# Shaping a minibinder against ribosomal protein L29

An arginine stood out on the helical surface of bacterial 50S ribosomal protein L29, offering a binder both a charged tip and a long, nonpolar stem. None of the binders described here was made or assayed; their structures and binding effects are all computed predictions.

Target sequence: MKKYTQEELAGAIRAISSLASKCEKVRKKFAAGTSQHTLLKNRVRALRISLALLKNEKAKSCETGDS

Starting 94-residue minibinder: SDEDEFDEIFAEIIEKALEIAEENGEEEKKDALIQAYIEIVINDDPKDEEALQKAMKILYHLVPKTKHNKALIELWEAFLKKFGKNPEFAKIFY

Co-folded model of the target and the binder:
Amino acid sequence: MKKYTQEELAGAIRAISSLASKCEKVRKKFAAGTSQHTLLKNRVRALRISLALLKNEKAKSCETGDS
Amino acid sequence: SDEDEFDEIFAEIIEKALEIAEENGEEEKKDALIQAYIEIVINDDPKDEEALQKAMKILYHLVPKTKHNKALIELWEAFLKKFGKNPEFAKIFY
Repeated sequence: MKKYTQEELAGAIRAISSLASKCEKVRKKFAAGTSQHTLLKNRVRALRISLALLKNEKAKSCETGDS
Repeated sequence: SDEDEFDEIFAEIIEKALEIAEENGEEEKKDALIQAYIEIVINDDPKDEEALQKAMKILYHLVPKTKHNKALIELWEAFLKKFGKNPEFAKIFY
């Protein structure tokens, strides 16, 4: 199992959160049913799944790693 | 360009997340992520060939591992139909 440091996971989580926020803001500007809205919806979905995976991994490392 | 920077960072995030999902046995999240990524590339069609090639490389290693997911295989075949001018992608599926 590949191990990431807390700093690496925190950095990735910040990047994912930033991109998801950006995508959500831009998505609101497009009408539902347009290709742009669909693209951004799928981007947000992928980023949210990724975020859940990294947060879970960070929580696991926190249990075994001390500050 | 903002879209080029986004696509590069996005692909790196997806690759890292897929690696974590695979190592942790999160098959449902892995499949959902692959599905979303394929749909993104199909829908974003042809704006960024570099992002397309990166997506193809990532998906090349992952889709064969999802042989039991018919919905993913059908989506991957649609991807290859749309972008299959690259002979390396044809070899992935056969």

In the starting model, the binder's first two helices lay against the target. Binder Glu3 and Asp7 formed salt bridges with that arginine, target Arg43, while binder Phe6, Phe10 and Ile40 crowded around it. Each mutant was derived from and compared with the current lead, the best design up to that point. Substitutions always refer to the binder.

## 1. p.Phe10Tyr

The substitution p.Phe10Tyr, in the first helix, was predicted to be severely damaging. Phenylalanine had nestled against target Arg43, Ala46 and Leu47, but with tyrosine no reliable complex emerged. This snug, largely nonpolar site probably lacked room or a hydrogen-bonding partner for the added hydroxyl.

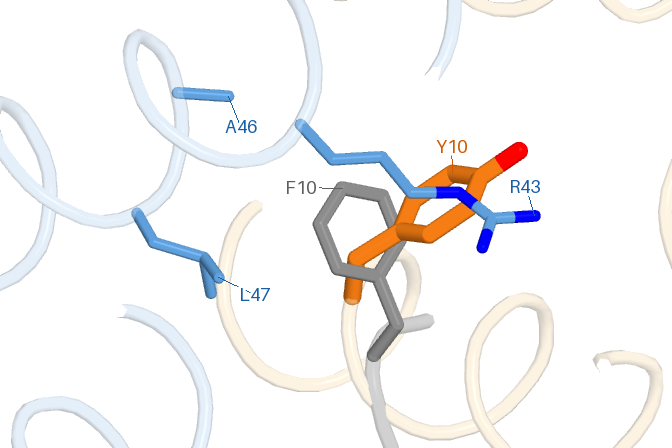
Close-up of p.Phe10Tyr with target Arg43, Ala46 and Leu47, showing the old side chain in gray, the new one in orange and target residues in blue. Throughout, dashed lines are the polar contacts of just the one model drawn; the discussion ignores those that don't recur across predictions.

## 2. p.Ile20Trp

Further along that helix, p.Ile20Trp was predicted to be damaging. Tryptophan kept isoleucine's contacts with target Tyr4 and Leu54 but lost Glu57. Binder Ile9 also left target Leu19, and binder Glu19 lost its hydrogen bond to Tyr4, suggesting that the bulky ring unsettled the helix's fit.

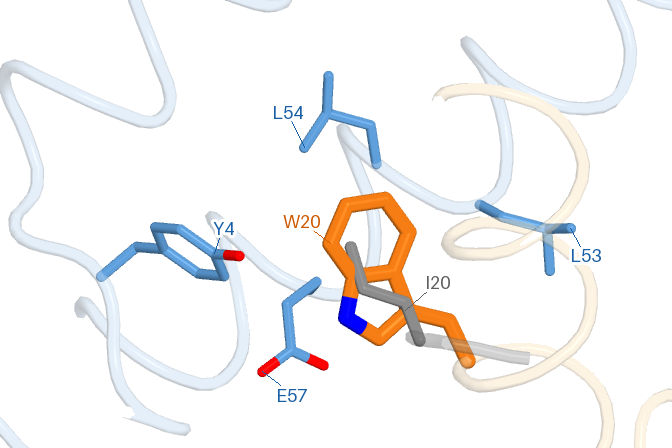
Position 20 in p.Ile20Trp, with target Tyr4, Leu53, Leu54 and Glu57.

## 3. p.Phe6Glu

The first-helix substitution p.Phe6Glu was predicted to be tolerated, with no clear gain. Glutamate retained target Leu19, gave up Cys23 and Arg43, and formed a salt bridge with target Lys22. Elsewhere, binder Ile13 reached target Ala15, while binder Glu3 lost its bridge to Arg43. The gains may have offset the losses, so the lead stood.

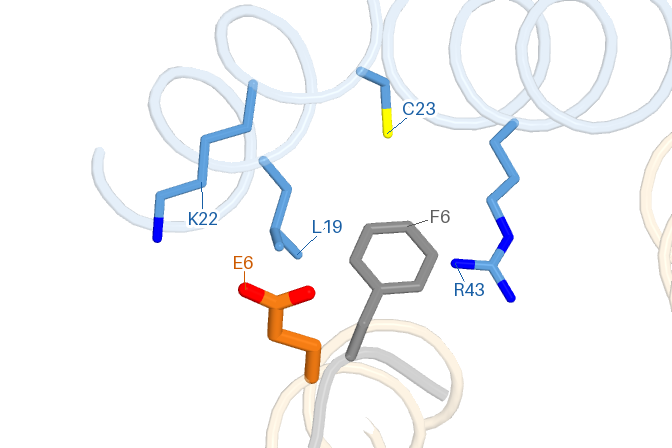
The p.Phe6Glu substitution beside target Leu19, Lys22, Cys23 and Arg43.

## 4. p.Ile40Pro

In the second helix, p.Ile40Pro was predicted to be damaging. Proline still met target Leu39 and Asn42 but no longer reached Arg43. Binder Glu3 and Ile9 also lost their partners, target Arg43 and Leu19. Proline's shorter reach and constrained backbone plausibly loosened this end of the interface.

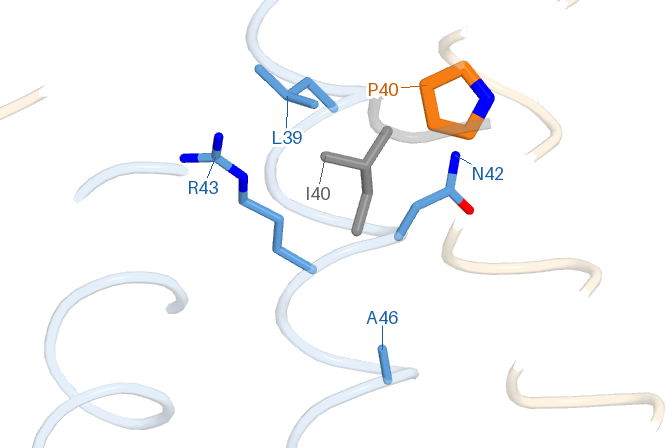
Close-up of p.Ile40Pro with target Leu39, Asn42, Arg43 and Ala46.

## 5. p.Phe10Tyr, p.Lys16Asn, p.Glu19Ile and p.Gln35Met

Together, p.Phe10Tyr, p.Lys16Asn, p.Glu19Ile and p.Gln35Met were predicted to be highly damaging, and the binder could not be placed with confidence. Binder Lys16 had touched target Tyr4 and Ala12, Glu19 had bonded with target Lys2 and Tyr4, and Gln35 had only grazed Arg45. Tyrosine at position 10 had been comparably harmful alone, so the other substitutions could not be judged.

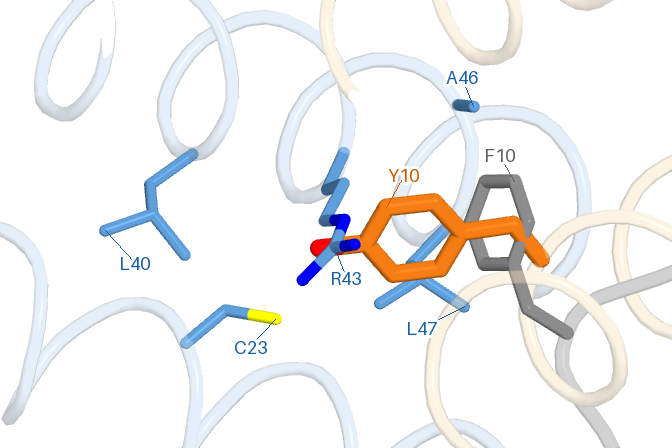
The p.Phe10Tyr substitution overlaid on the earlier design's pose, with target Cys23, Leu40, Arg43, Ala46 and Leu47.

## 6. p.Phe6Asp, p.Ile13Val, p.Leu33Ala and p.Ile40Val

The mutant carrying p.Phe6Asp, p.Ile13Val, p.Leu33Ala and p.Ile40Val was predicted to be severely damaging to binding. Its docking was uncertain. Every substitution shortened an interface side chain, including binder Ile13 against target Ile16 and Leu47, and binder Leu33 against Ala46 and Ile49. Cumulative loss of nonpolar surface was a plausible cause.

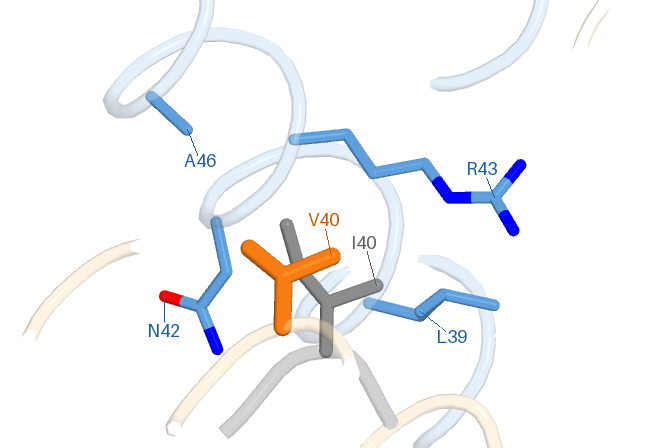
Position 40 in p.Ile40Val, with target Leu39, Asn42, Arg43 and Ala46.

## 7. p.Ala21Met

On its own, p.Ala21Met was predicted to be highly damaging. This first-helix alanine had rested directly against target Leu53, whereas methionine yielded no trustworthy arrangement. The helices probably approached too closely here for a long side chain, even a hydrophobic one.

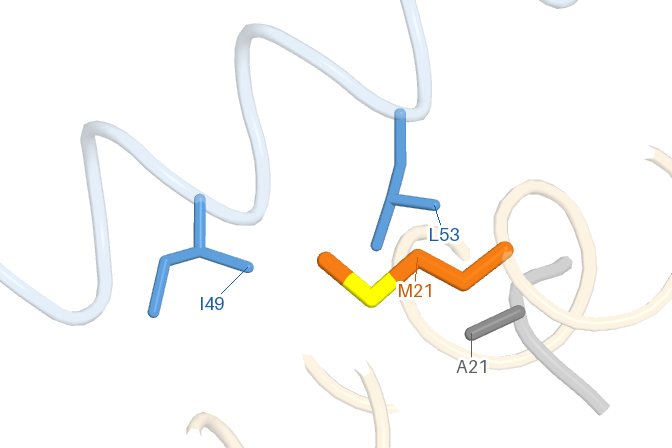
The p.Ala21Met substitution overlaid on the earlier design's pose, with target Ile49 and Leu53.

## 8. p.Asp7Ser, p.Ile14Met, p.Ala17Ile and p.Ala21Pro

Combining p.Asp7Ser, p.Ile14Met, p.Ala17Ile and p.Ala21Pro in the first helix was predicted to be severely damaging. No dependable complex was found. Serine removed a charge paired with target Arg43, isoleucine added bulk facing Ser50, and proline threatened the helix beside Leu53; binder Ile14 had made only marginal contact. No single cause could be isolated.

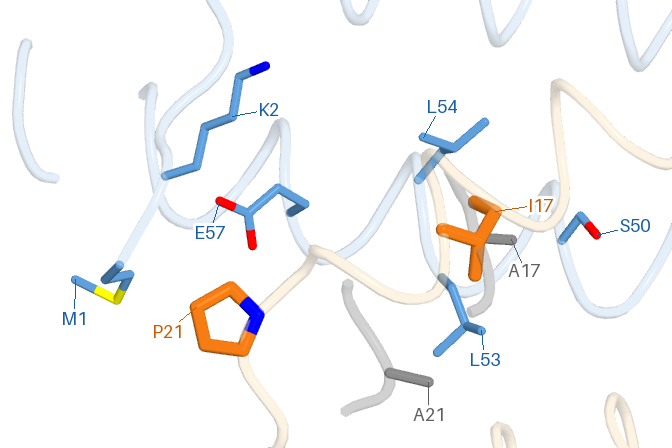
Close-up of p.Ala17Ile and p.Ala21Pro with target Met1, Lys2, Ser50, Leu53, Leu54 and Glu57.

## 9. p.Lys29Ile

For p.Lys29Ile, in the second helix, the effect was predicted to be severely damaging. Lysine had lain across target Ile49 and Leu53, but the isoleucine mutant had no well-defined binding mode. A flexible chain that covers nonpolar residues while exposing its charge may have fitted better than a short, branched one.

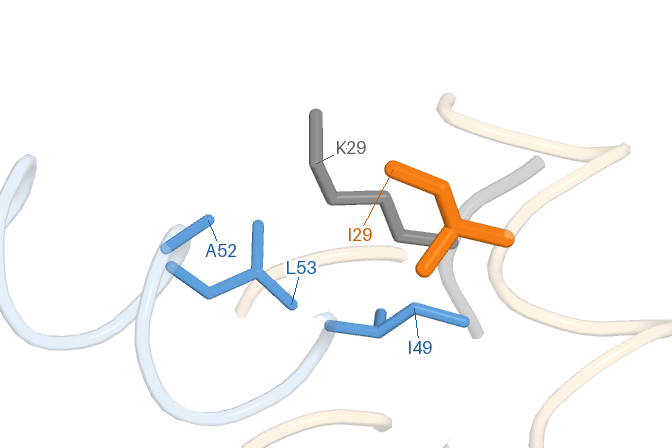
Position 29 in p.Lys29Ile, with target Ile49, Ala52 and Leu53.

## 10. p.Lys16Met

The first-helix substitution p.Lys16Met was predicted to be advantageous, and this mutant became the current lead. Methionine preserved lysine's contacts with target Tyr4 and Ala12 and added Leu54. Binder Glu39 also gained a hydrogen bond to target Asn42. Similar in reach but uncharged, methionine probably settled more easily into this nonpolar patch.

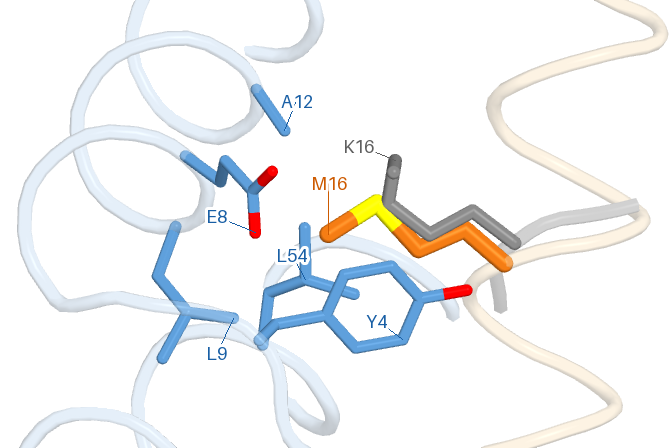
The p.Lys16Met substitution among target Tyr4, Glu8, Leu9, Ala12 and Leu54.

## 11. p.Ile13Val

One helical turn away, p.Ile13Val was predicted to be tolerated, leaving the lead unchanged. The shorter valine held target Ile16 but released Ala15 and Leu47, and binder Glu39 lost its hydrogen bond to Asn42. These losses had little computed cost, suggesting some slack at this position.

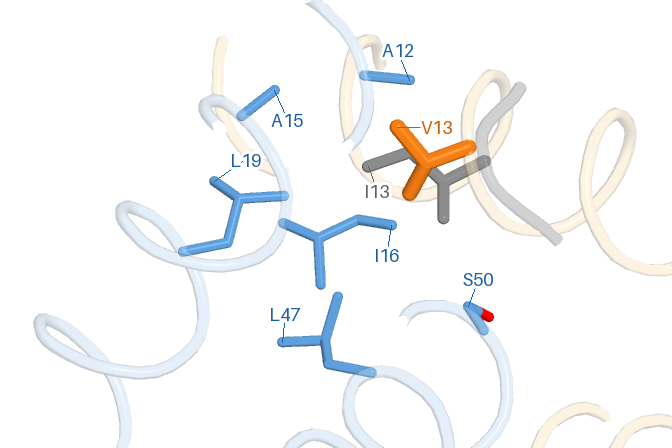
Close-up of p.Ile13Val with target Ala12, Ala15, Ile16, Leu19, Leu47 and Ser50.

## 12. p.Asp7Asn, p.Met16Lys, p.Ala32Val and p.Leu33Glu

As a set, p.Asp7Asn, p.Met16Lys, p.Ala32Val and p.Leu33Glu were predicted to be highly damaging, with no credible placement on the target. Lysine at position 16 had supported a complex before, and binder Ala32 was peripheral. Likelier, though unproven, causes were neutralizing a partner of target Arg43 and putting a charge against target Ala46 and Ile49.

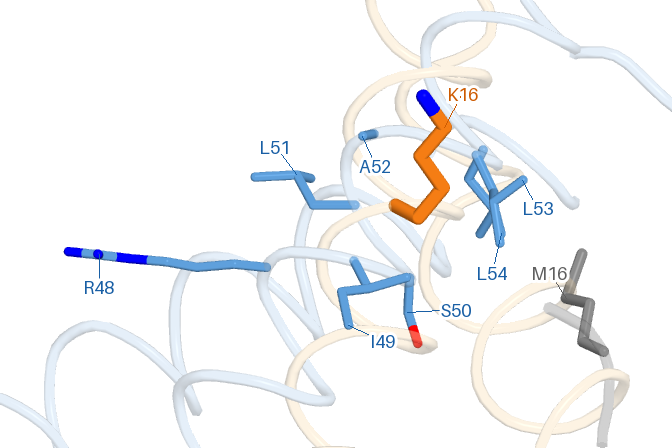
The p.Met16Lys substitution overlaid on the earlier design's pose, with target residues Arg48 through Leu54.

## 13. p.Ile20Val

The substitution p.Ile20Val was predicted to be tolerated, a neutral result that did not displace the lead. Valine reproduced isoleucine's contacts with target Tyr4, Leu53, Leu54 and Glu57. Considered alongside tryptophan, it suggested that a compact, branched side chain sufficed here.

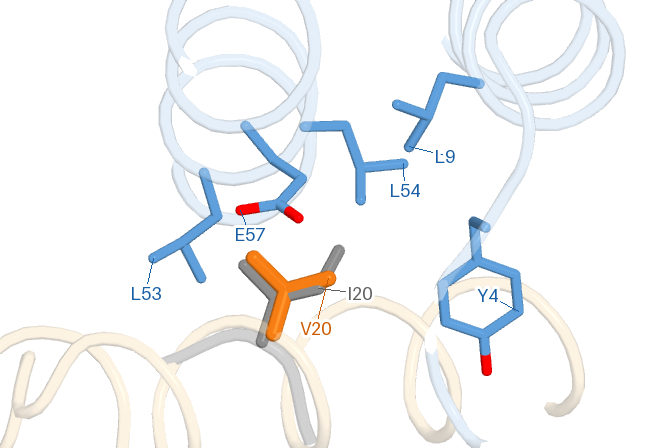
Position 20 in p.Ile20Val, with target Tyr4, Leu9, Leu53, Leu54 and Glu57.

## 14. p.Phe6Ile, p.Glu19Phe, p.Ala21Met and p.Ala32Glu

Introducing p.Phe6Ile, p.Glu19Phe, p.Ala21Met and p.Ala32Glu together was predicted to be severely damaging. The model gave no convincing interface. The mutant lacked the ring beside target Leu19 and the hydrogen-bonding partner of target Tyr4, but methionine facing Leu53, already very harmful alone, could have accounted for the result.

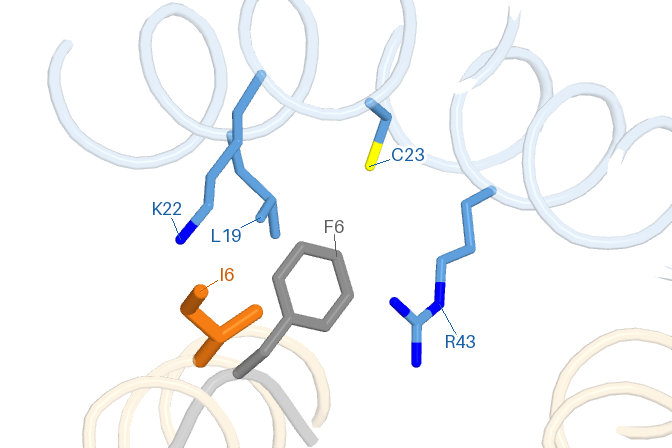
Close-up of p.Phe6Ile with target Leu19, Lys22, Cys23 and Arg43.

## 15. p.Ile14Leu, p.Ile20Glu, p.Ala32Gln and p.Glu39Gln

The combination of p.Ile14Leu, p.Ile20Glu, p.Ala32Gln and p.Glu39Gln was predicted to be highly damaging, leaving the binder's position unresolved. Binder residues 14 and 32 had merely brushed the target. Glutamate at position 20 may have been unwelcome beside target Leu54 and acidic Glu57, and glutamine could not sustain binder Glu39's salt bridge with target Arg45. Neither effect was examined separately.

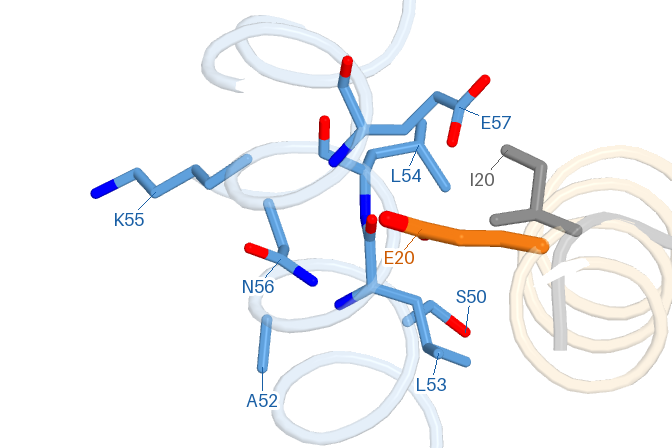
The p.Ile20Glu substitution overlaid on the earlier design's pose, with target Ser50 and Ala52 through Glu57.

## 16. p.Asn24Tyr

At the end of the first helix, p.Asn24Tyr was predicted to be tolerated but no improvement, and was not kept. Tyrosine maintained the hydrogen bond to target Glu57 and leaned against Glu57 and Lys60, while binder Ile20 lost target Tyr4. This edge apparently had room for a ring without rewarding it.

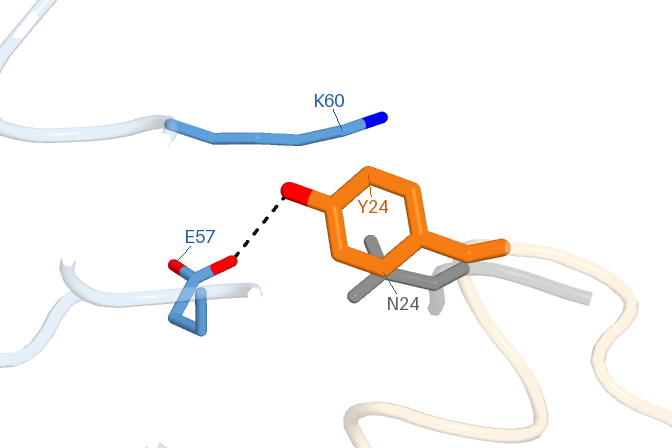
The p.Asn24Tyr substitution beside target Glu57 and Lys60.

## 17. p.Ile20Val, p.Glu22Val, p.Asn43Ser and p.Ala51Phe

Jointly, p.Ile20Val, p.Glu22Val, p.Asn43Ser and p.Ala51Phe were predicted to be advantageous, and all passed into the new lead. Binder Val20 kept target Leu53, Leu54 and Glu57 but lost Tyr4. In the loop, binder Ser43 only skimmed target Leu39, which binder Asp45 now contacted. Binder positions 22 and 51 made no persistent target contact before or after. The contacts did not clearly explain the gain, and p.Ile20Val alone had been neutral.

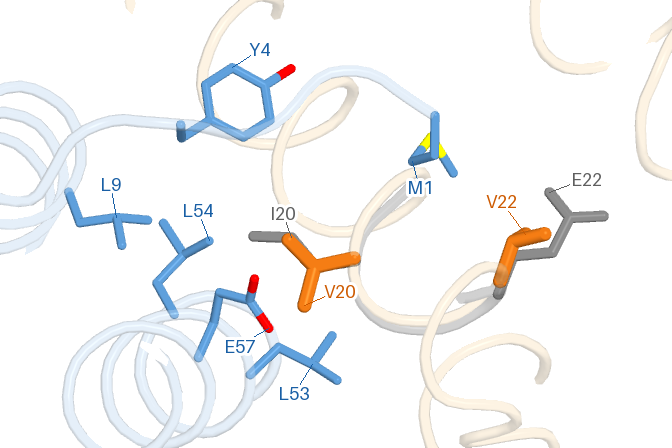
Close-up of p.Ile20Val and p.Glu22Val with target Met1, Tyr4, Leu9, Leu53, Leu54 and Glu57.

## 18. p.Lys29Trp

The substitution p.Lys29Trp was predicted to be damaging, so the current lead remained. Tryptophan covered target Ile49 and Leu53 and added Ala52, but binder Glu39 lost contact with target Asn42. As with isoleucine, greater hydrophobicity did not help, perhaps because neither replacement had lysine's flexibility or charge.

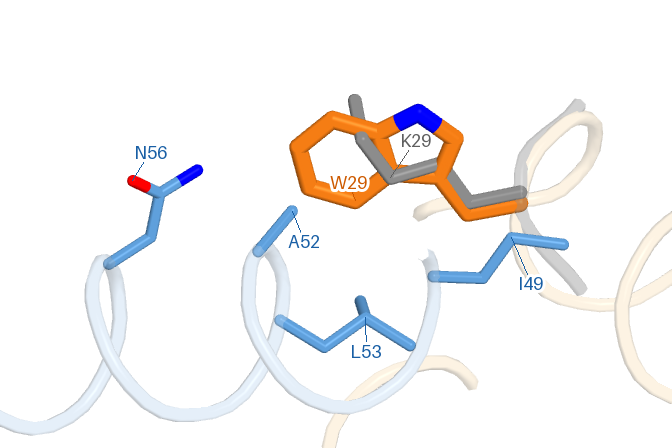
Position 29 in p.Lys29Trp, with target Ile49, Ala52, Leu53 and Asn56.

## What the predictions favored

The best design came from mutant 17 and carried p.Lys16Met, p.Ile20Val, p.Glu22Val, p.Asn43Ser and p.Ala51Phe. It was predicted to be far better than the starting binder, with a confidently modelled interface.

Final sequence: SDEDEFDEIFAEIIEMALEVAVENGEEEKKDALIQAYIEIVISDDPKDEEFLQKAMKILYHLVPKTKHNKALIELWEAFLKKFGKNPEFAKIFY

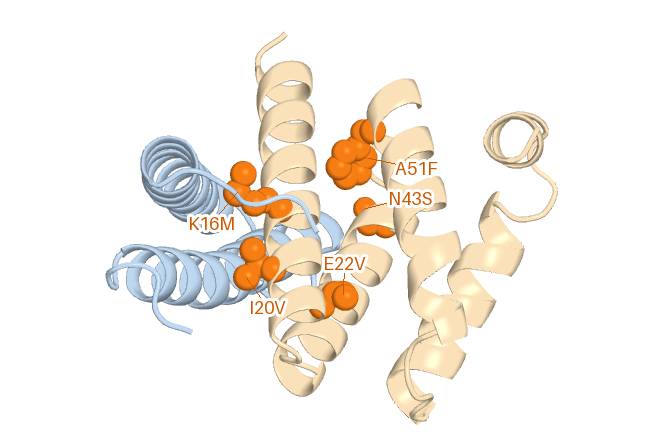
The final complex, with the target in pale blue, the binder in pale orange and side chains that differ from the start as orange spheres.

Around target Arg43, the predictions favored phenylalanine at binder position 10 and isoleucine at 40. Binder Glu3 and Asp7 supplied the complementary charge, although neither was varied alone. Toward target Tyr4 and Leu54, they favored methionine at 16 and a compact isoleucine or valine at 20. Beside target Leu53, they preferred a small alanine at 21 and a flexible lysine at 29. Binder Ala17, Leu33 and Ala36 filled out the modelled interface against target Ser50, Ile49 and Ala46, while positions 6, 13 and 24 allowed some variation.

The substitutions to avoid, by these predictions, were tyrosine at 10, tryptophan at 20, methionine at 21, isoleucine or tryptophan at 29, and proline at 40. Shortening several interface side chains at once was also disfavored. Overall, the models favored nonpolar side chains closely sized to their sites, bordered by polar partners for the target's charged residues.